# Shaping a minibinder for a DUF2750 protein

The target is a DUF2750 domain-containing protein from Pseudomonadota.

Target sequence: MNNMKILNVQSLNQVKRLDYFIRKVTDCEVIWGSYGESGWLLLSDKNGRKIVPFWPEKEFVNEYNVTHQYEYFPKKMDLYYFLDKWINGLTKDKINIAVFPVMGKESIIITPLELKDLLENELEQYE

Starting minibinder: MRKIELLIGNTIYPAQVIDKDDEIEVRIKVGKPTEEEKELIFEAVDKLTEQGIMVVLSFNMYDD

Modelled complex:
């Protein structure tokens, strides 16, 4: 992915970034997260809401980690493994998902089950 | 940046305190907690965030 594409995709509003995310993740059948020394990145805001961010491609994880000065690296996960294992775990732990967060922009935050529905609906179109 | 240790329940977790211009951030290295340990960690995180502290965790979520 070249730098112009990175800038153009990052400039999209949160609704269009959600659409881009769903299409890219289902097309590639992988989902990208941020992984540090002791595991995956989890954020808790001042209201106690717990959020795990995910991205459609490796380059956007790198941009996020650099901007926030995290010593983390991008790590991919098989989409079907995510749907099978992580959706249930995140739901049990009351953790929501930030979809394709970009510094300085609003992000859509959805429940694991809502994201599962969107991803499975998109996957059906490839059959 | 300061390296500290947090005692949560009966377990000591390595952590970092980062002073960003507008806020304090605490980064906690959790690893792979038991379910009981996870409950205690989330309780500790809630107390920190009530004080306006941003918390960042890293742990083995649902990996096998």
């Amino acid at each position: 992915m070249n730098n112009m594409k990175i800038l153009n995709v990052q400039s999209l509003n949160q609704v269009k970034r959600l659409d881009y995310f769903i299409r890219k993740v289902t097309d590639c059948e992988v989902i990208w997260g941020s992984y540090g020394e002791s595991g995956w990145l989890l954020l808790s805001d001042k209201n106690g809401r717990k959020i795990v961010p995910f991205w459609p491609e490796k380059e956007f994880v790198n941009e996020y980690n650099v901007t926030h000065q995290y010593e983390y690296f991008p790590k991919k996960m098989d989409l079907y493994y995510f749907l099978d294992k992580w959706i249930n775990g995140l739901t049990k732990d009351k953790i929501n998902i930030a979809v394709f967060p970009v510094m300085g922009k609003e992000s859509i935050i959805i429940t694991p089950l809502e994201l599962k529905d969107l991803l499975e609906n998109e996957l059906e179109q490839y059959e | 940046m300061r390296k500290i240790e947090l005692l949560i329940g009966n377990t000591i977790y390595p952590a970092q305190v980062i002073d960003k211009d507008d806020e304090i951030e605490v980064r906690i290295k959790v690893g792979k907690p038991t379910e009981e340990e996870k409950e205690l960690i989330f309780e500790a995180v809630d107390k920190l965030t009530e004080q306006g502290i941003m918390v960042v965790l890293s742990f083995n979520m649902y990996d096998d």

Every structure and binding effect described here is a computational prediction, not a measurement.

## 1. Positions 25 and 42

How does swapping E to Q at position 25 and F to I at position 42 alter the binder's recognition of the target?

Result: Predicted recognition worsens, so the starting design remains the reference, the best design so far.

Binder F42 rests against target L42, K50 and D93, while binder E25 only grazes target Y70. Losing the aromatic ring is the likelier cause, but the variant has no reliable placement to inspect.

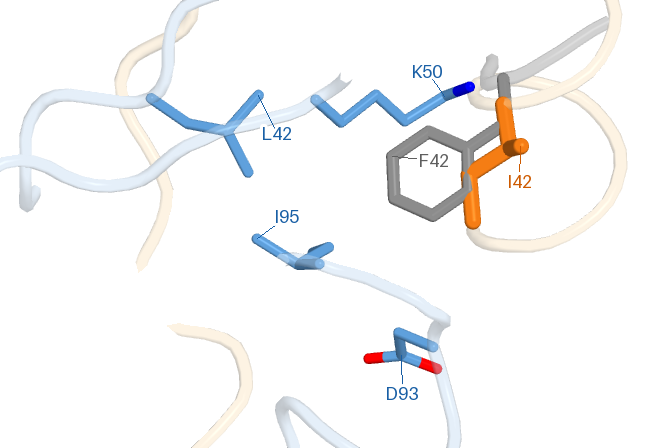
F to I at position 42 beside target L42, K50, D93 and I95, with the old side chain gray, the new one orange and target residues blue. Here and below, any dashes link polar atoms that lie close in one sampled model; the description keeps to bonds found in a majority of the models.

## 2. Positions 31, 62 and 63

Does a variant with G to Y at position 31, Y to F at position 62 and D to W at position 63 bind better than the reference?

Result: No, predicted binding declines sharply.

In the reference, binder Y62 lies against target W86 and L90 and hydrogen-bonds to D93 and the G89 backbone. Binder D63 hydrogen-bonds to target W40. The swaps remove these polar groups and add bulk at position 31, any of which could explain why no convincing complex emerges.

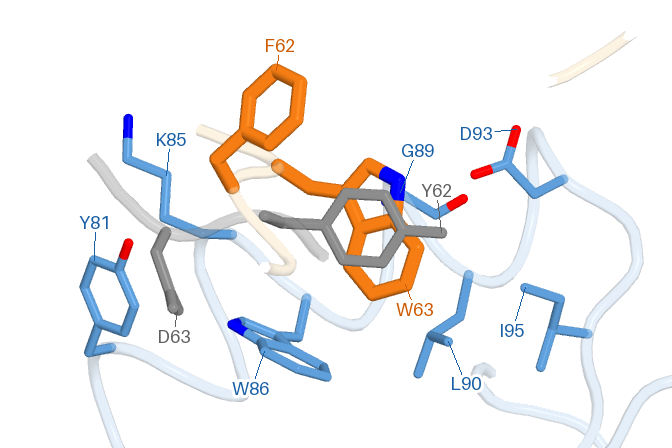
D to W at position 63 and Y to F at position 62, overlaid on the reference pose near target Y81, W86 and D93.

## 3. Positions 35, 59 and 62

How does affinity change with E to K at position 35, F to R at position 59 and Y to F at position 62?

Result: Predicted affinity falls steeply.

The variant's placement is uncertain. K35 might relieve the repulsion between binder E35 and target D93, but the binder again loses the Y62 hydroxyl, and a charge replaces the ring that touches target L42.

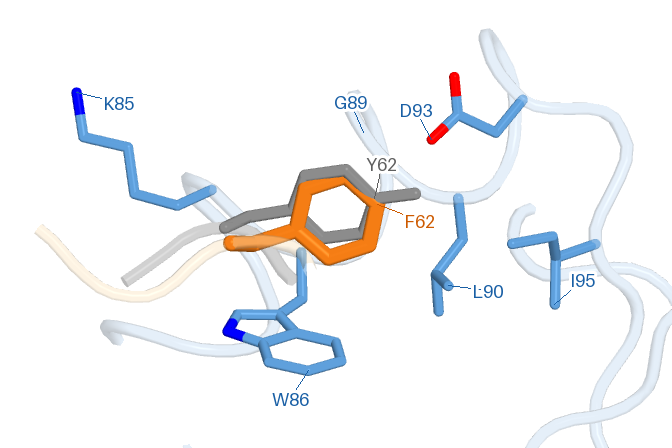
Y to F at position 62 near target W86, G89, L90 and D93.

## 4. Position 30

How does V to I at position 30 alter recognition?

Result: Predicted recognition is about the same, and the reference stays.

Binder V30 only brushes target S38, and I30 makes no lasting contact. Packing against target W40 and W86 shifts from binder M61 to F59, with no apparent net benefit.

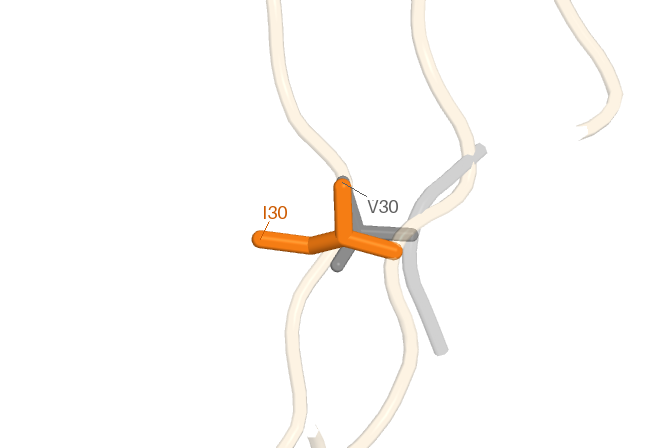
V to I at position 30, with no target residue close enough to draw.

## 5. Positions 58 and 60

Do S to E at position 58 and N to D at position 60 improve binding over the reference?

Result: Yes, predicted binding improves greatly, and this variant becomes the reference.

Binder S58 touches target S38 and G39. The longer E58 also reaches target G36 and Y72, hydrogen-bonding to Y72 and the backbone of E37 and S38. A carboxylate suits a loop's exposed backbone NH groups. Binder D60 keeps the hydrogen bond to target Y35, so E58 looks more influential, though the swaps are not tested separately.

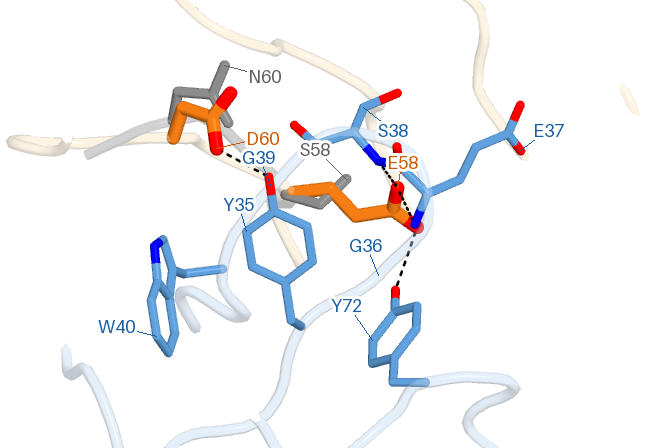
S to E at position 58 and N to D at position 60 beside target Y35, E37, S38 and Y72.

## 6. Positions 35, 58 and 63

What happens to affinity with E to R at position 35, E to Y at position 58 and D to F at position 63?

Result: It is predicted to drop a long way.

No dependable pose emerges. The binder gives up the E58 carboxylate that grips the target's loop, along with the D63 carboxylate that pairs with target K75. Either loss could contribute.

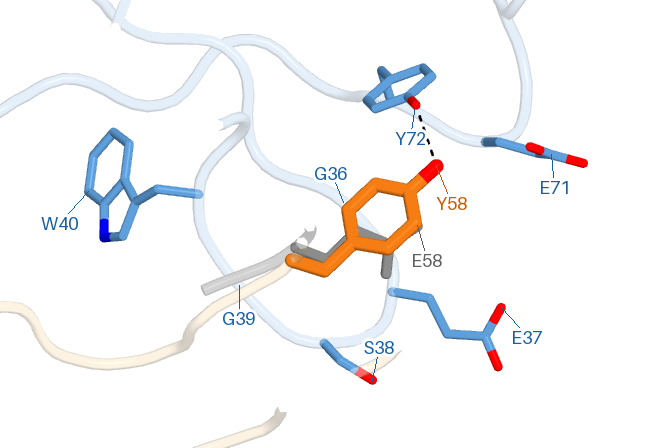
E to Y at position 58 near target E37, S38 and Y72.

## 7. Positions 23 and 38

How do E to K at position 23 and K to R at position 38 affect recognition?

Result: Modelled recognition becomes much worse.

Binder E23 forms a salt bridge with target K46, which K23 cannot do. Binder R38 keeps the bridge to target D93 but loses the packing there, and binder T49 loses contact with target S44 and D45. The charge reversal is a plausible cause.

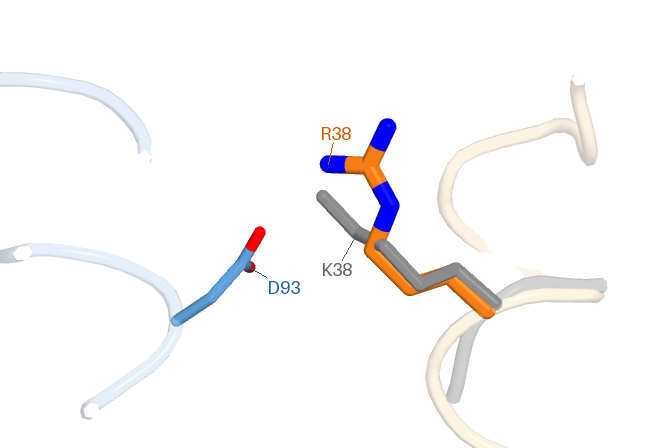
K to R at position 38 beside target D93.

## 8. Positions 58 and 64

Compared with the reference, is binding stronger with E to L at position 58 and D to V at position 64?

Result: No, predicted binding is far weaker.

Binder L58 still touches target G36, G39 and Y72 but cannot make glutamate's hydrogen bonds. Binder V64 stays against target Y81 but forfeits the salt bridge to K85. Packing alone seems a poor substitute for these polar contacts.

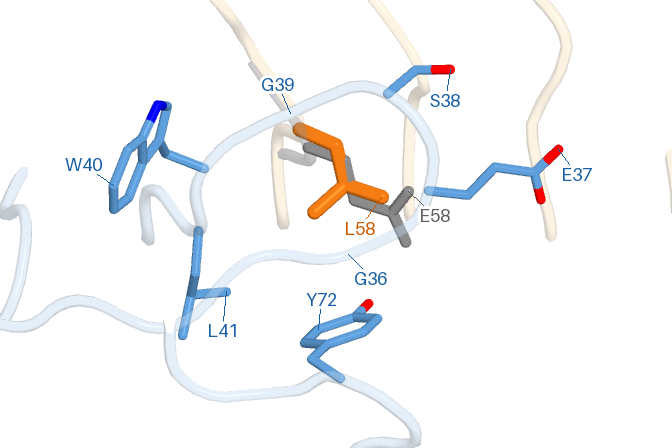
E to L at position 58 near target G36, G39 and Y72.

## 9. Positions 42 and 60

How do F to L at position 42 and D to E at position 60 change affinity?

Result: They lower predicted affinity substantially.

Binder L42 reaches target K50 but, unlike F42, misses D93. Binder E60 retains the hydrogen bond to target Y35, while binder R27 loses its bond to the backbone of target Q69. These modest changes do not fully explain so large a fall.

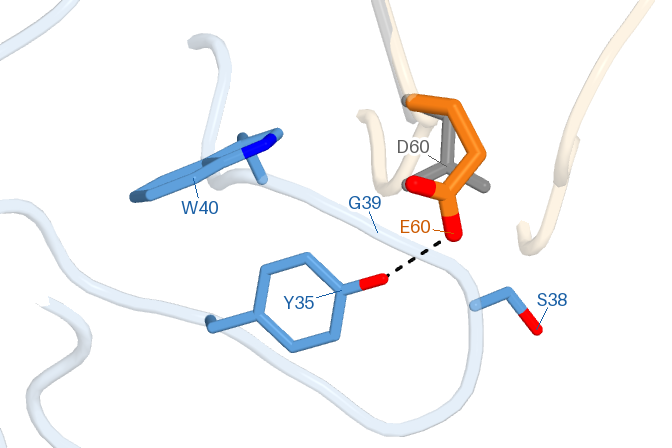
D to E at position 60 near target Y35 and W40.

## 10. Position 42

How does F to Y at position 42 alter recognition?

Result: Predicted recognition worsens greatly.

Binder Y42 keeps the packing against target K50 and D93 and adds a hydrogen bond to D93. Binder D63 also gains one to target W86, but binder R27, G31 and D60 lose theirs to target Q69, S38 and Y35, respectively. Accommodating the hydroxyl may shift the whole binder.

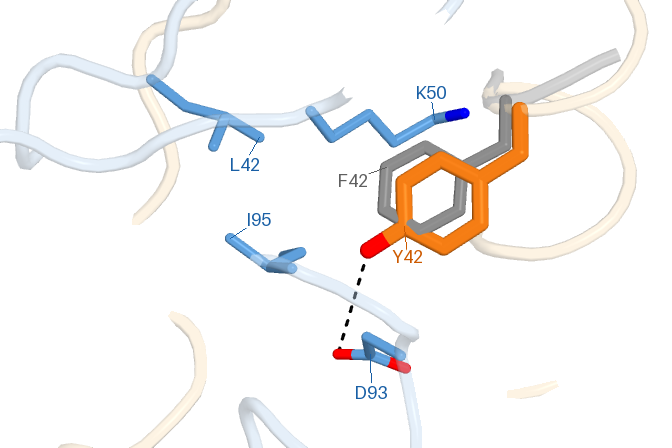
F to Y at position 42 beside target L42, K50, D93 and I95.

## 11. Positions 20 and 58

Does the variant with K to R at position 20 and E to I at position 58 bind better than the reference?

Result: No, computed binding declines steeply.

Binder R20 gains a hydrogen bond to the backbone of target H68, and binder I58 sits against target G39, L41 and Y72. However, the E58 hydrogen bonds disappear, and binder K29 and G31 lose hold of target S38. As with leucine, a weaker grip on that loop may be responsible.

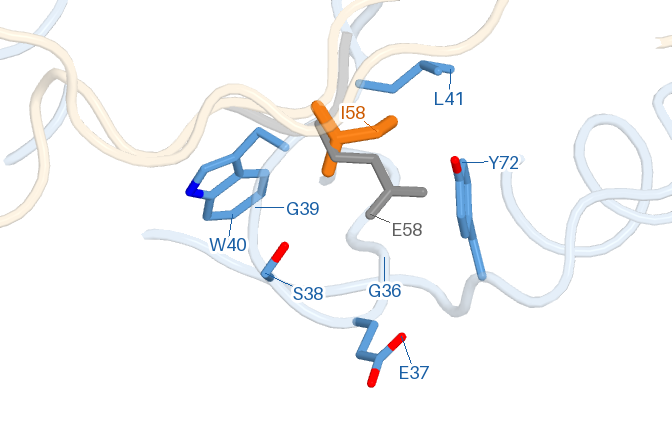
E to I at position 58 near target G39, L41 and Y72.

## 12. Positions 42, 58 and 62

How does affinity respond to F to W at position 42, E to P at position 58 and Y to L at position 62?

Result: Expected affinity is far lower.

Each swap replaces an interface side chain, and the binder can no longer be placed reliably. Proline may also distort the binder strand that pairs with target W40, L42 and S44.

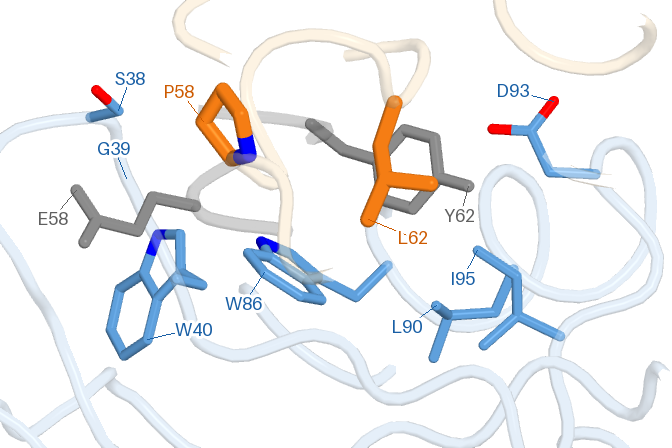
Y to L at position 62 and E to P at position 58 near target S38, W40, W86 and D93.

## 13. Positions 31 and 62

What do G to N at position 31 and Y to G at position 62 do to recognition?

Result: Predicted recognition deteriorates badly.

In the reference, binder G31 shares a backbone hydrogen bond with target S38, which a side chain might disturb. Glycine at position 62 removes the ring lying against target W86 and L90. Without a trustworthy pose, both explanations remain tentative.

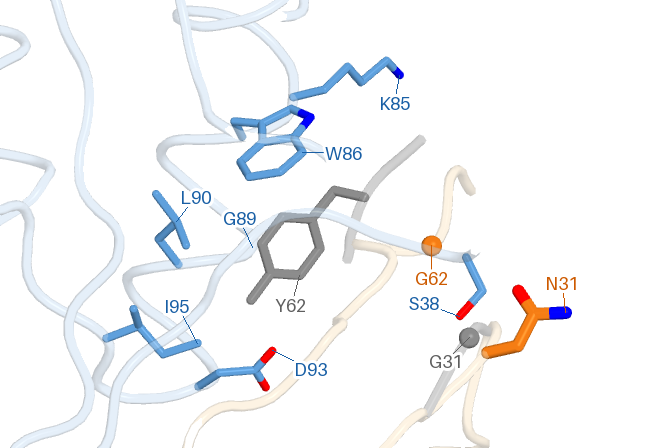
Y to G at position 62 and G to N at position 31 near target S38, W86, L90 and D93.

## 14. Position 49

Does T to N at position 49 improve binding over the reference?

Result: Yes, predicted binding improves, and this variant becomes the reference.

Binder T49 simply rests against target S44, D45 and K46. N49 keeps those contacts, reaches target G48, and hydrogen-bonds to the S44 side chain and the backbone of S44 and D45. Its amide can both donate and accept hydrogen bonds, which probably suits this polar turn.

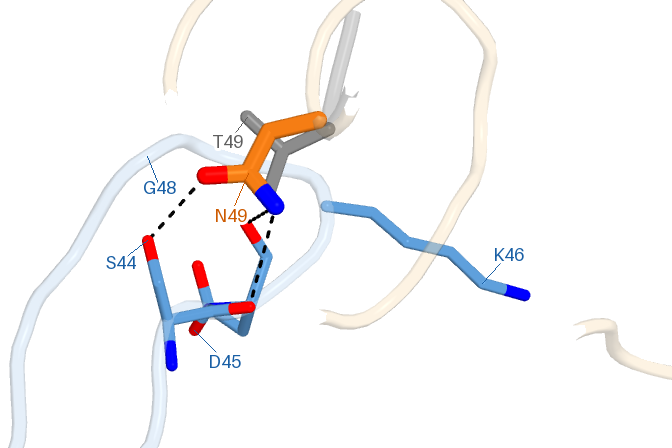
T to N at position 49 beside target S44, D45, K46 and G48.

## 15. Position 30

How does V to R at position 30 change affinity?

Result: It sharply lowers predicted affinity.

Both side chains merely skim target S38. Binder K29 and E58 lose packing against S38, although E58 gains a hydrogen bond to it. Binder F59 leaves target L42, and binder E35 nears the like-charged target D93. The effect appears indirect, since the swapped residue's own contacts do not explain it.

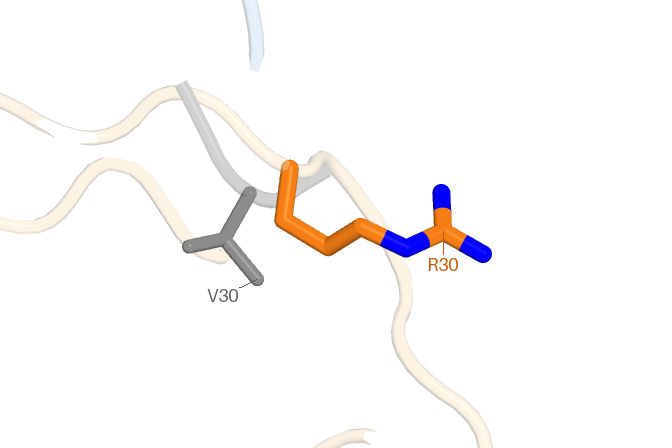
V to R at position 30, with no target residue near enough to show.

## 16. Positions 49 and 62

How is recognition altered by N to I at position 49 and Y to G at position 62?

Result: It is predicted to be much worse.

Isoleucine cannot reproduce the side-chain hydrogen bonds from binder N49 to target S44 and D45, and glycine leaves no ring to cover target W86 and L90. Weakening both sites may be why no clear binding mode appears.

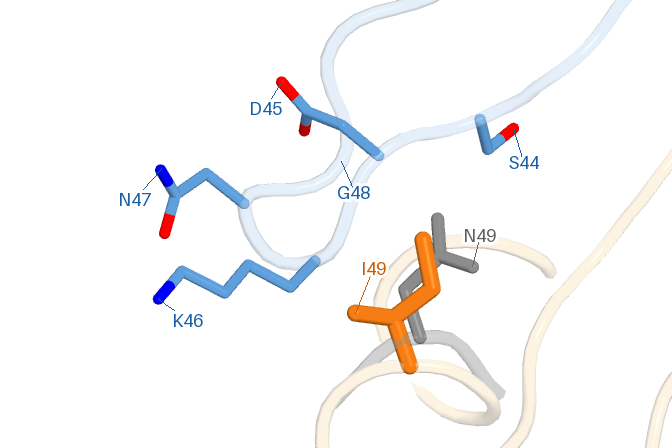
N to I at position 49 near target S44, D45, K46 and G48.

## 17. Positions 42 and 62

Against the reference, is binding better with F to L at position 42 and Y to W at position 62?

Result: No, modelled binding declines greatly.

Binder L42 still touches target K50 and D93. Binder W62 newly reaches target L42, V52 and I95 and hydrogen-bonds to W86 and D93, but loses the bonds to Y81 and G89. Binder K38 also approaches the like-charged target K92. The larger ring may reseat the binder's tail unfavourably, though the swap at position 42 could contribute too.

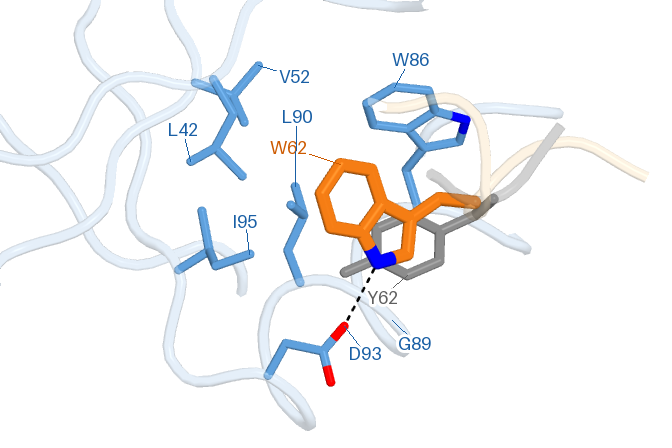
Y to W at position 62 among target L42, V52, W86, D93 and I95.

## 18. Positions 41, 54 and 59

How does affinity change with I to V at position 41, M to I at position 54 and F to I at position 59?

Result: Predicted affinity rises, and this variant becomes the reference.

Binder position 41 makes no lasting target contact in either form, while position 54 moves from target L43 to K46. Binder I59 preserves the backbone bond to target W40 and the packing on L42. Binder F42 and D60 gain packing on target L42 and Y35, respectively, though some other contacts fade. Isoleucine favours strands and may steady this one, but no single swap can take the credit.

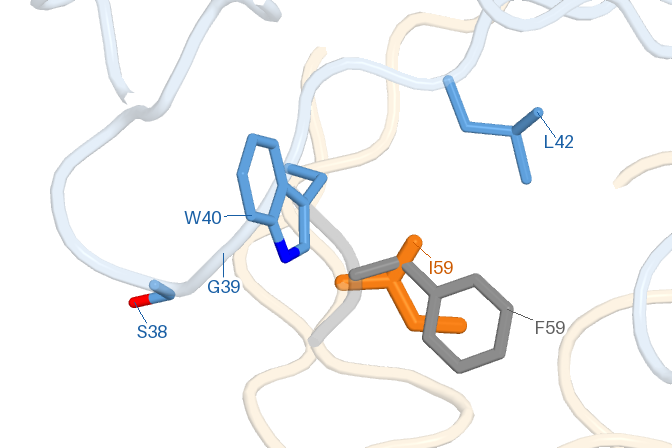
F to I at position 59 beside target S38, G39, W40 and L42.

## 19. Positions 27, 52 and 60

How do R to Y at position 27, G to W at position 52 and D to Y at position 60 alter recognition?

Result: Predicted recognition worsens severely.

In the reference, binder R27 lies against target Y70 and hydrogen-bonds to the Q69 backbone, binder D60 bonds to target Y35, and binder G52 grazes target K46. Bulky rings could disrupt any of these sites, but the variant's pose is too uncertain to tell.

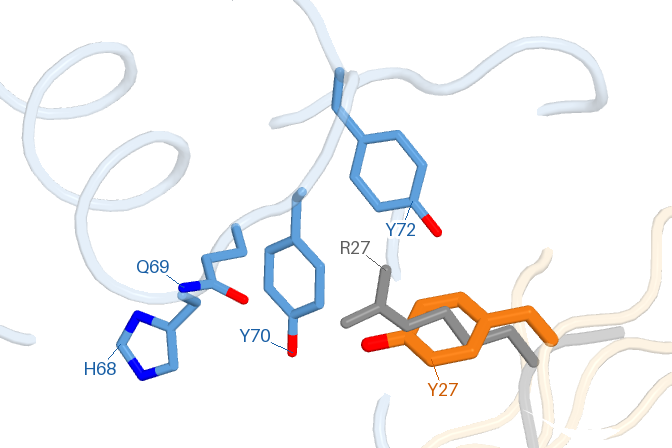
R to Y at position 27, overlaid on the reference pose near target H68, Q69, Y70 and Y72.

## What this target wants from a binder

The best design is variant 18, which also carries the swaps of variants 5 and 14. It has a confidently modelled interface and is predicted to bind far better than the starting design.

Final sequence: MRKIELLIGNTIYPAQVIDKDDEIEVRIKVGKPTEEEKELVFEAVDKLNEQGIIVVLEIDMYDD

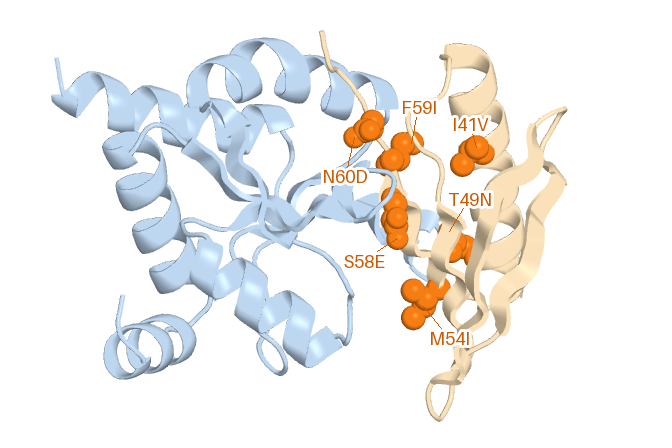
The final complex, with the target pale blue, the binder pale orange and side chains that differ from the start as orange spheres.

The predictions favour a binder strand whose V55, L57 and I59 pair backbone to backbone with target S44, L42 and W40, while nonpolar side chains cover target L42, L43 and Y70. Around it, they favour polar groups that engage the target's backbone: glutamate at binder position 58 for the target's E37 and S38 loop, and asparagine at position 49 for its S44 and D45 turn. Binder D60 adds a hydrogen bond to target Y35.

Facing the target helix that bears W86, L90 and D93, the preferred binder residues are F42 and Y62. Every variant replacing either fares worse, although only F to Y at position 42 is tested alone. The favoured design also keeps salt bridges from binder E23, K29, K38 and D46 to target K46, E37, D93 and K50, respectively.

The predictions argue against tyrosine at binder position 42 and arginine at position 30. Less directly, because other swaps accompany them, they also disfavour nonpolar or aromatic residues at position 58 and a positive charge at position 23.